# An antibody Fv against a heavy-metal-associated domain

The target was a heavy-metal-associated domain-containing protein from Pseudomonadota, possibly a single domain of the full protein. Its site spanned arginine-rich strands and neighbouring loops, one bearing a pair of leucines.

Target: MDGFEHVRAVATCVRVVHHLRGRIRLKLAETGPELPRPSETQVRHLHRVIEAAEGVRSIRLNLLARSCTVEYDPAVIPMDAWTDFLAGTGSEAAGILEDILRAKYREIVHAQLR

Starting Fv: VH: QVQLQQSGADLVRPGASVKLSCTASGFIFEDDDIHWVKQRPEQGLEWIGRIEPYNGNKKYAPKFQDKATLTADTSSNTAYLQLSSLTSEDTAVYYCGREEDDSSWGQGTTLTVSS VL: DIVMTQSQKLMSTSVGDRVSITCKASQIIDNDVAWYQQKPGQSPKPLIYLASRRFTGVPDRFTGSGSGTDFTLTINNVQSDDLADYFCLQTFRSPWTFGAGTKLELK

Co-folded model of the target and the binder:
């Protein structure tokens, strides 16, 4: 089974706080009975995947706000890819980001199994 | 430096409305939620709500849903708290704040509602 | 709403002492607790977030601990400058709620 579904699970709990071309700020949504908090393991995996992803230049965490700021190369990751991927929209832009994230997720998981 | 500058003290009559301001500098205004807190003497701190300046989305504590209106103007980097139908219970100091590990709250705005 | 209870309203201490201020949540809130200091006539100053992490510039003598429902702010080697009110805050679920505060005074 492809463990990438953990990345999708966290994505459903994330909202865009601010987005400029090449710079996006993401925040975990407030939890409640109908929207459970993603596990610490799920969040940690997503952070590692994004940090290492092709086209990502940096990621900075704000643990207080449960947010991160990602700086990226728009020539590699289209600006629309982020919002489309988070929404589960099957656009070409979302596909680019998804492929990049899947490739890095598999690399990280295989490295841990060795 | 990172700063949240709030409007000055205000004295208003019952039944009126007032609009308190909170102007940001030293950080990207749209990056953070802006929170508002009420403090009455001897009664502690109460969270009023928050606003997302980029999206305009708001969340209110149920107690304040019919009392408070939060807005933000990204062109002036200013968040606003409007309080309607003022009563003596609205006499308080009002603070704005943000969620960063290097930030402080604004200095507070004292509102006095008096006949 | 989640109720945050600070059972100690007033605590007297001496310079050099160690003081522990407690806060109890009415339900499990993981580690989503912050601590604030407020001196007379000033806005609240952030001390601790996520139960145990210090805000930038907060001295090492302030430490936070706890998870679940029981949380503690510990001030080691109390200084005269530590005279203030201390509040806990839960950020687990809206509406965010504060404890009623603990006033720390020097003997």
């Amino acid at each position: 089974m492809d463990g990438f579904e953990h990345v999708r699970a966290v994505a459903t709990c994330v909202r865009v706080v601010h987005h400029l071309r090449g710079r996006i700020r993401l925040k975990l949504a407030e939890t409640g009975p109908e929207l459970p908090r993603p596990s610490e393991t799920q969040v940690r995996h997503l952070h590692r995947v994004i940090e290492a992803a092709e086209g990502v230049r940096s990621i900075r965490l704000n643990l207080l706000a449960r947010s991160c700021t990602v700086e990226y190369d728009p020539a590699v990751i289209p600006m629309d890819a982020w919002t489309d991927f988070l929404a589960g929209t099957g656009s070409e832009a979302a596909g680019i980001l998804e492929d990049i994230l899947r490739a890095k997720y598999r690399e990280i998981v295989h490295a841990q199994l060795r | 430096q990172v700063q949240l500058q709030q409007s000055g003290a205000d004295l208003v009559r019952p039944g009126a409305s007032v609009k308190l301001s909170c102007t940001a500098s030293g950080f990207i205004f749209e990056d953070d939620d802006i929170h508002w807190v009420k403090q009455r003497p001897e009664q502690g701190l109460e969270w009023i709500g928050r606003i997302e300046p980029y999206n305009g989305n708001k969340k209110y504590a149920p107690k304040f849903q019919d009392k408070a209106t939060l807005t933000a103007d990204t062109s002036s980097n200013t968040a606003y708290l409007q309080l309607s139908s003022l009563t003596s219970e609205d006499t308080a100091v009002y603070y704005c704040g943000r969620e960063e590990d290097d930030s402080s709250w604004g200095q507070g705005t004292t509102l006095t509602v008096s006949s | 709403d989640i109720v945050m209870t600070q059972s100690q309203k007033l605590m007297s201490t001496s310079v050099g002492d160690r003081v522990s201020i407690t806060c109890k949540a009415s339900q499990i809130i993981d580690n989503d607790v912050a601590w604030y200091q407020q001196k007379p006539g000033q806005s609240p100053k952030p001390l601790i977030y996520l139960a145990s992490r210090r805000f930038t510039g907060v001295p090492d003598r302030f430490t936070g601990s706890g998870s679940g429902t029981d949380f503690t702010l510990t001030i080691n080697n109390v200084q005269s400058d530590d005279l203030a009110d201390y509040f806990c805050l839960q950020t687990f679920r809206s509406p965010w709620t504060f404890g009623a505060g603990t006033k720390l005074e020097l003997k």

All structures and outcomes here were computed, and none was tested experimentally. Binder residues are marked HC (heavy chain) or LC (light chain), and unmarked residues belong to the target. Numbering is sequential along each chain. Each mutant was built on, and compared with, the best design so far, called the template.

## The HC loops over the strands

The first mutant was HC Y54G + HC E100A. The tyrosine had lain against V17, H18 and H19, hydrogen bonding to the H19 backbone, while the glutamate paired with R25 and hydrogen bonded to N62. Once these changes were made, the binder was predicted to bind more tightly, and this became the template. HC G54 bonded to H18 through its backbone, and HC A100 made only slight contact. HC D32 switched from R25 to R60 and N62, and HC D33 picked up R25. Removing bulk may have let the loops settle differently.

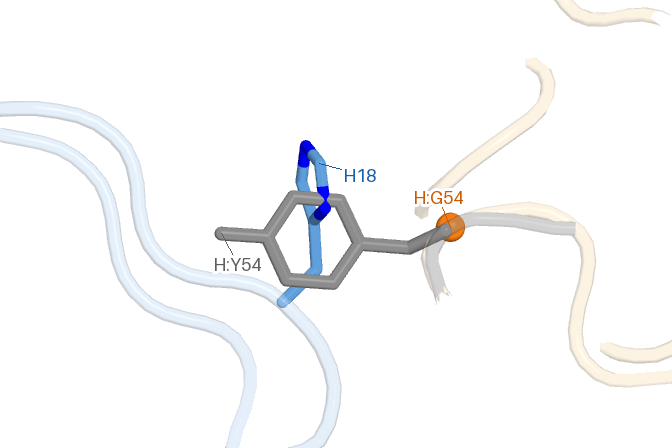
HC Y54G near H18, with the old binder laid onto the new pose, the old side chain gray, the new one orange and target residues blue. Dashes in these pictures mark polar contacts in a single prediction; the description keeps to bonds found in a majority of the models.

Next came HC D31A + HC R50L + HC E52V + HC N55T. HC D31 had formed a salt bridge with R23, and HC E52 with R15 and K27. HC R50 sat near those last two positive charges, and HC N55 bonded to the V17 backbone. With these changes, the modelled binder held the target far less firmly. No reliable pose emerged. Losing the acids probably outweighed any relief from removing the arginine.

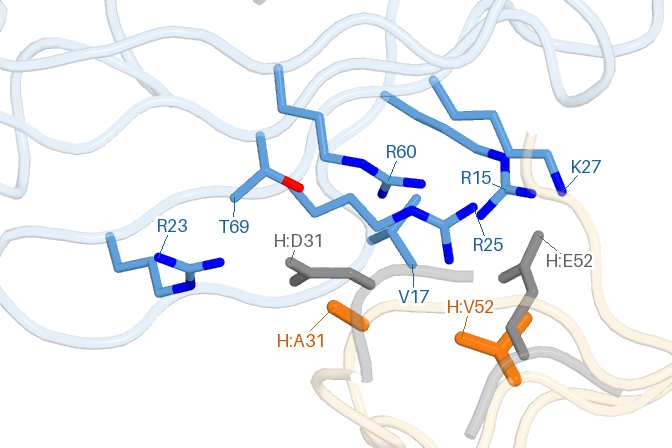
HC D31A and HC E52V laid onto the template's pose, near R15, R23, R25 and K27.

## The LC and the target's loops

In HC D102Y + LC Y49M + LC F92W, the aspartate had grazed R60, the tyrosine had rested on L64 and the phenylalanine on R37. Introducing these changes decreased predicted affinity. LC W92 kept R37, but HC Y102 found no steady partner, LC M49 only brushed L63, and LC F55 lost L64. Uncovering that leucine was a plausible cost.

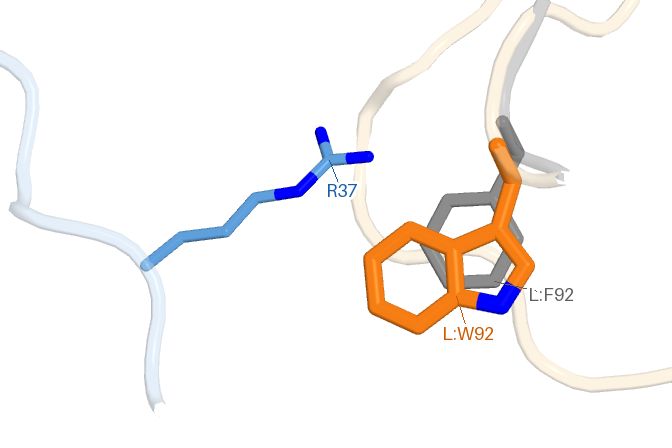
LC F92W beside R37.

LC F92H + LC R93S replaced side chains that lay against R37 and P33, respectively. The bottom line was that predicted binding was essentially unaffected, and the template stayed. Neither new residue touched the target steadily, suggesting that these peripheral contacts contributed little.

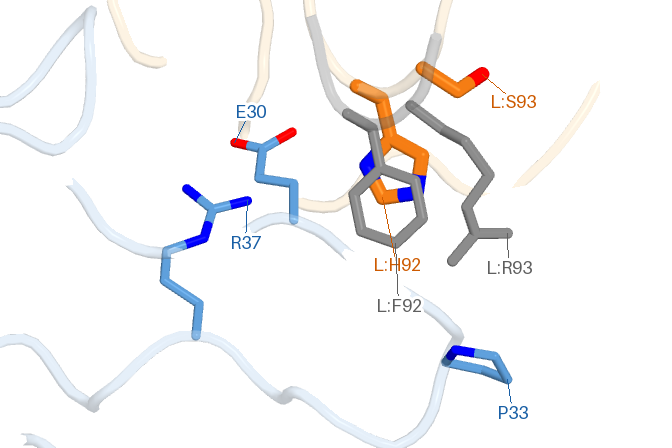
LC F92H and LC R93S with E30, P33 and R37.

## The HC loops and the basic patch

HC D31E + HC D33W + HC D102S + LC R93K altered the aspartates paired with R23 and with R25 and K27, along with the residues near R60 and P33. This set was expected to weaken the complex greatly. The model could not place the binder with confidence. A bulky, neutral tryptophan between positive side chains was a likely cause, though the longer acid at HC 31 may also have fitted poorly.

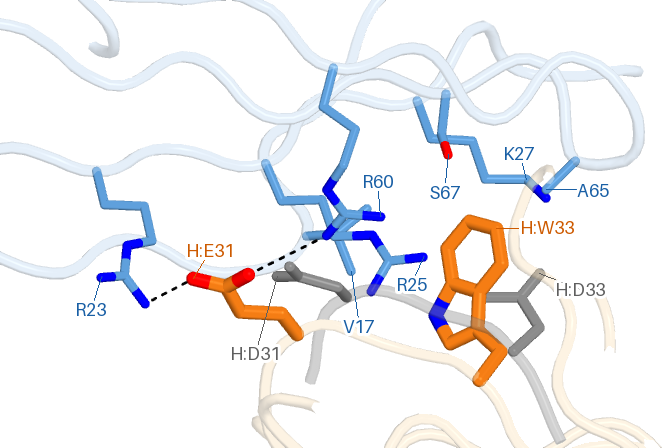
HC D31E and HC D33W among R23, R25 and K27.

HC E30V + HC D32E changed a glutamate resting on H18 and the aspartate that engaged R60 and N62. The result was no real shift in predicted binding, so the template was retained. Valine still covered H18, and HC E32 kept the R60 salt bridge without the N62 bond. HC 30 apparently needed no charge.

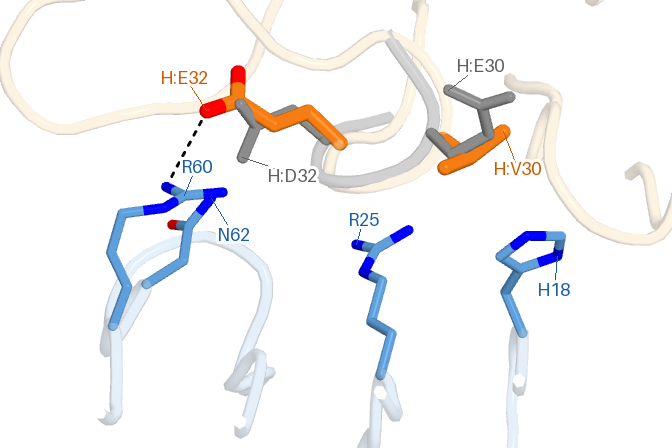
HC D32E and HC E30V with H18, R25, R60 and N62.

HC I28D + HC E52F + HC E99I followed. The isoleucine had skimmed R23, and HC E52 had bridged R15 and K27. HC E99 had lain on L64 and A65, its backbone bonded to N62. Once altered this way, the binder was predicted to bind far more loosely. Its pose was uncertain. As in the earlier mutant lacking HC E52, leaving R15 without its acid was a reasonable suspect.

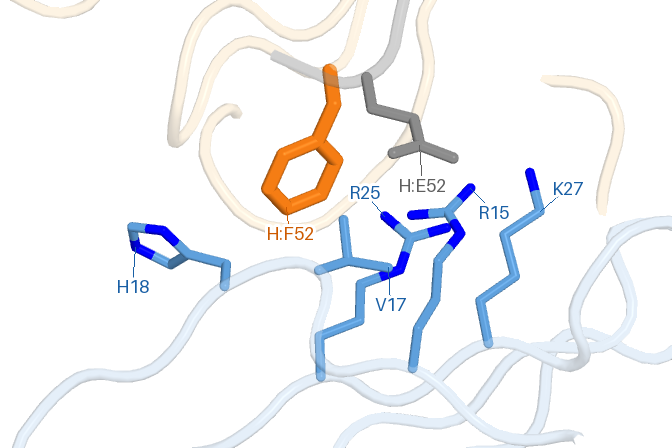
HC E52F near R15, V17 and K27.

HC G54Q + HC A100W + HC D102K + LC F92Y replaced the glycine bonded to H18, two residues lightly touching R60, and the ring on R37. With these, the computed complex held together much less firmly. HC Q54 leaned on H18 without the backbone bond, and the other new residues made only glancing contact. HC D32 lost N62 and HC E52 lost V17, so added bulk may have displaced the loops.

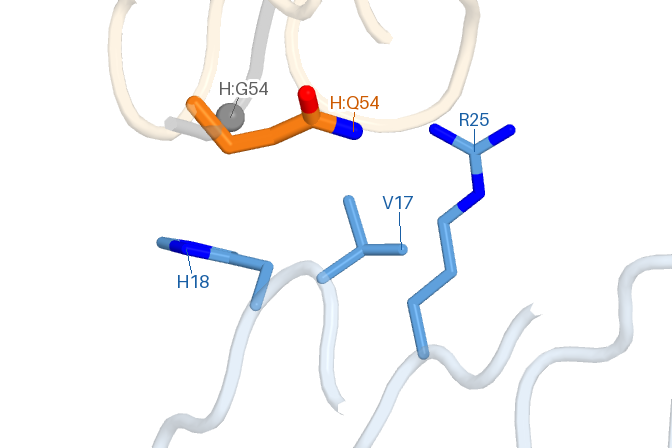
HC G54Q with V17, H18 and R25.

HC D33S + HC E99I changed the acid paired with R25 and K27 and the glutamate over L64 and A65. Introducing the pair lowered predicted affinity. Serine kept a hydrogen bond to K27, and isoleucine touched L64 but lost the backbone bond to N62. HC D32 left R60 and N62 for R25, perhaps compensating incompletely for the missing charge.

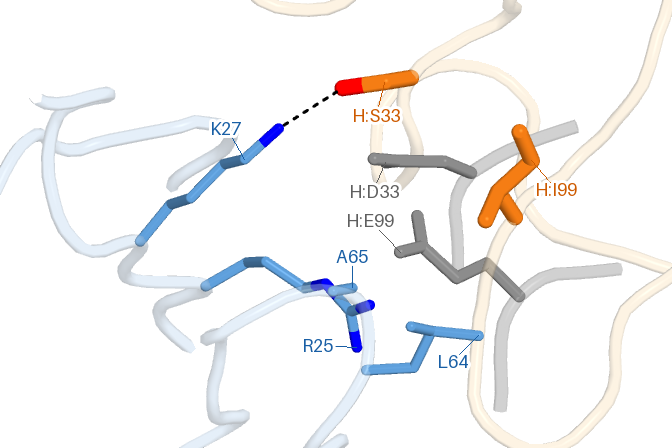
HC E99I and HC D33S with R25, K27, L64 and A65.

In HC D32E + HC G54D + HC A100G + LC Y49L, the old residues had respectively engaged R60 and N62, bonded to H18, grazed the N62 region and covered L64. The computed verdict was much poorer binding. HC E32 lost R60, HC D54 lacked the backbone bond to H18, and LC L49 moved to L63 as LC F55 again lost L64. Since HC D32E had been tolerated before, the other changes seemed likelier causes.

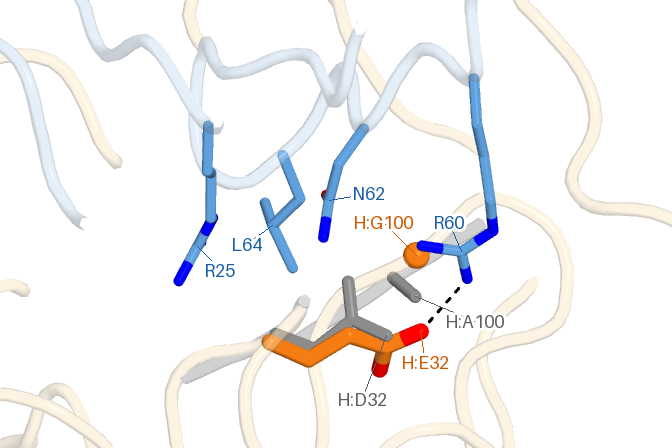
HC D32E and HC A100G with R25, R60, N62 and L64.

HC E30V + HC D32E + HC E99A revisited the contacts with H18, R60 and N62, and also shortened the glutamate over L64 and A65. The combination was expected to strengthen the complex, and it became the template. HC A99 kept L64 and the backbone bond to N62, while HC E32 engaged both R60 and N62. The first two changes had been neutral together, which pointed to HC E99A. Alanine probably fitted this nonpolar spot without burying a charge or bringing isoleucine's bulk.

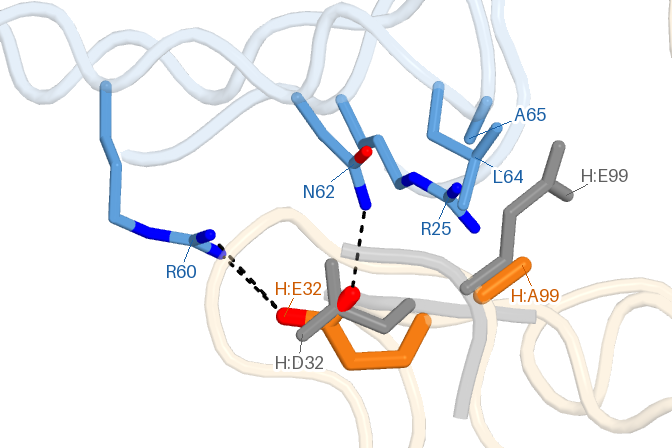
HC E99A and HC D32E with R60, N62, L64 and A65.

## CDR-L3 and the strand around V17

HC D101E + LC F92Y changed an aspartate with no steady contact and a phenylalanine that lay on R37, its backbone bonded to R66. This gave no appreciable shift in predicted binding, and the template stood. HC E101 remained unengaged, while tyrosine stayed on R37 and moved its backbone bond there. The two rings appeared interchangeable.

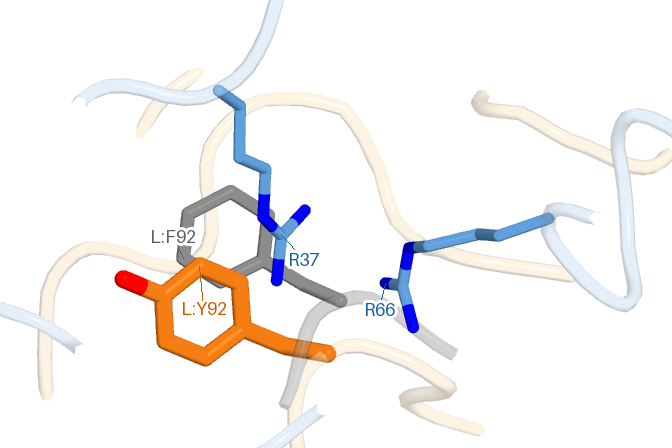
LC F92Y with R37 and R66.

HC D31Y + HC G54A + LC R53L + LC F92E replaced the partner of R23, the glycine at H18, an arginine near R44 and the ring on R37. Once these were in place, the binder was predicted to bind much more loosely. HC Y31 spread over H18, R23 and R25 but could form no salt bridge. HC A54 lost the backbone bond to H18, LC L53 had no steady contact, and LC E92 kept only the bond to R66. Extra packing apparently could not make up for these losses.

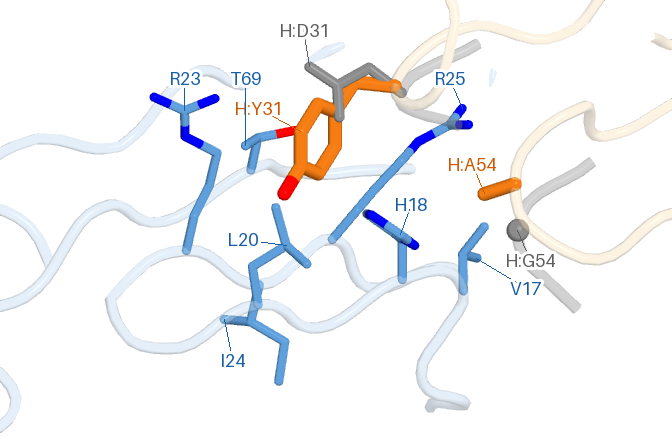
HC D31Y and HC G54A near V17, H18, R23, R25 and T69.

Then came HC E32D + HC N55F + LC F92Y + LC S94T. The glutamate had engaged R60 and N62, the asparagine the V17 backbone, the phenylalanine R37 and R66, and the serine E30. With this set, the modelled binder held the target more firmly, making it the template. HC F55 lay across V16, V17 and H18 and bonded backbone to backbone with V17. LC T94 added packing and a backbone bond to E30. HC D32 kept its partners and LC Y92 kept R37, while HC G54 gave up its H18 bond. The swaps at HC 32 and LC 92 had looked neutral earlier, so HC F55 and LC T94 were the likelier contributors, though neither was tested alone.

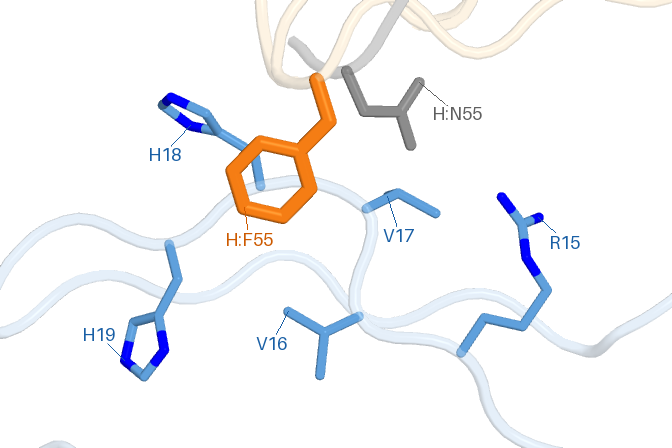
HC N55F along R15, V16, V17, H18 and H19.

## CDR-H1 and its neighbours

HC V30I + HC D31T changed the valine on H18 and the aspartate that now bonded to R23, R25 and T69. Introducing them sharply decreased predicted affinity. Isoleucine still touched H18, but threonine retained only the backbone bond to R25. This was the clearest sign that the aspartate's side chain mattered.

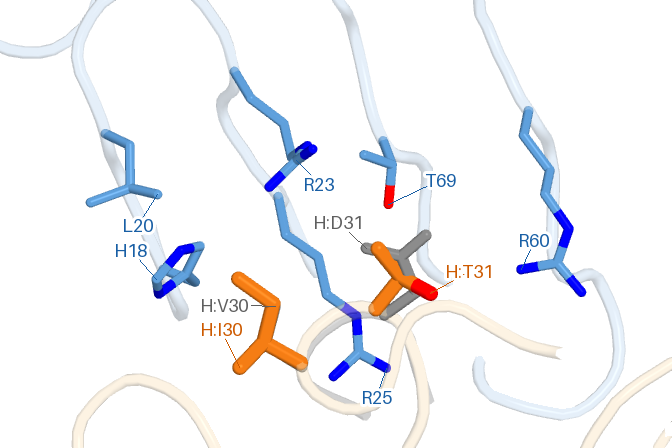
HC D31T and HC V30I with H18, R23, R25 and T69.

HC D31Q + HC F55T + HC R98W + LC T91I replaced that same aspartate, the ring over V17, an arginine near R60, and a threonine touching L64 and R66. On balance, predicted binding was far poorer. No dependable pose was found. Losing both the R23 salt bridge and the aromatic packing could account for this, although the other changes may have contributed.

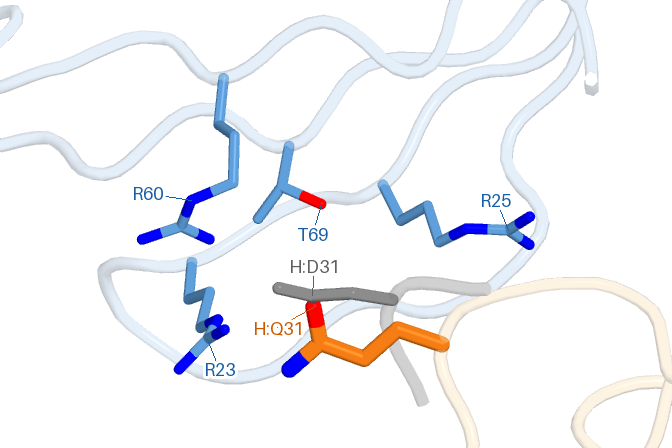
HC D31Q near R23, R25, R60 and T69.

HC D33S + HC G54T changed the acid between R25 and K27 and a glycine now only brushing V17 and H18. The pair was expected to weaken the complex severely. The binder could not be placed confidently. HC D33S had featured in a milder decline earlier, so a branched side chain at HC 54 may have added crowding or backbone strain.

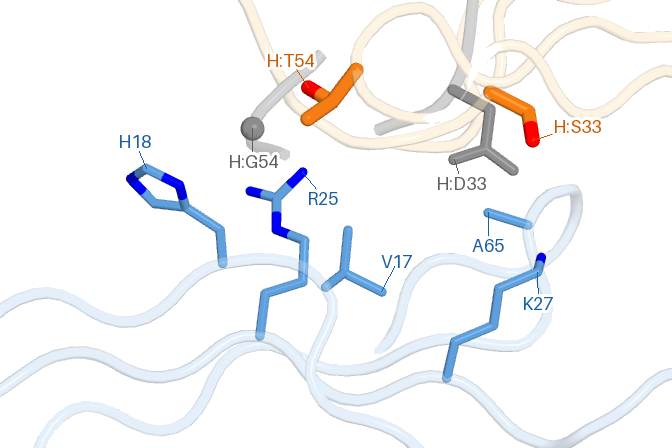
HC D33S and HC G54T with V17, H18, R25 and K27.

## What the target wants

The best design carried HC E30V + HC Y54G + HC N55F + HC E99A + HC E100A + LC F92Y + LC S94T, with HC 32 back at aspartate. It was predicted to bind far better than the starting Fv, with a confidently modelled interface.

Final Fv: VH: QVQLQQSGADLVRPGASVKLSCTASGFIFVDDDIHWVKQRPEQGLEWIGRIEPGFGNKKYAPKFQDKATLTADTSSNTAYLQLSSLTSEDTAVYYCGRAADDSSWGQGTTLTVSS VL: DIVMTQSQKLMSTSVGDRVSITCKASQIIDNDVAWYQQKPGQSPKPLIYLASRRFTGVPDRFTGSGSGTDFTLTINNVQSDDLADYFCLQTYRTPWTFGAGTKLELK

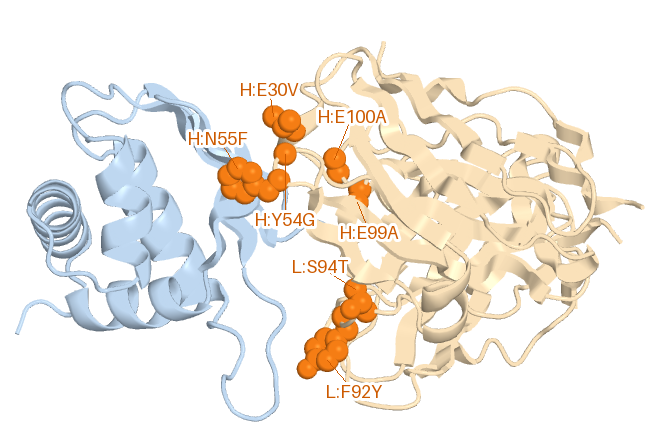
The final complex, with the target pale blue, the binder pale orange and side chains that differ from the start as orange spheres.

The predictions favored acids that met the target's positive charges directly: HC D31 for R23, HC D33 for R25 and K27, HC E52 for R15 and K27, and either acid at HC 32 for R60. LC D30 and LC D32 paired with R37, the latter also with R66, but neither was varied.

Elsewhere they favored glycine at HC 54, alanine at HC 99 and HC 100, phenylalanine at HC 55 over V16 to H18, LC Y49 on L64, and threonine at LC 94 against E30. HC 30 and LC 92 tolerated some variety.

They argued against replacing HC D31, HC D33 or HC E52, putting any side chain at HC 54, crowding HC 99 or HC 100, and uncovering L64. Most of this evidence came from combined changes, so the pattern was firmer than the case for any single residue.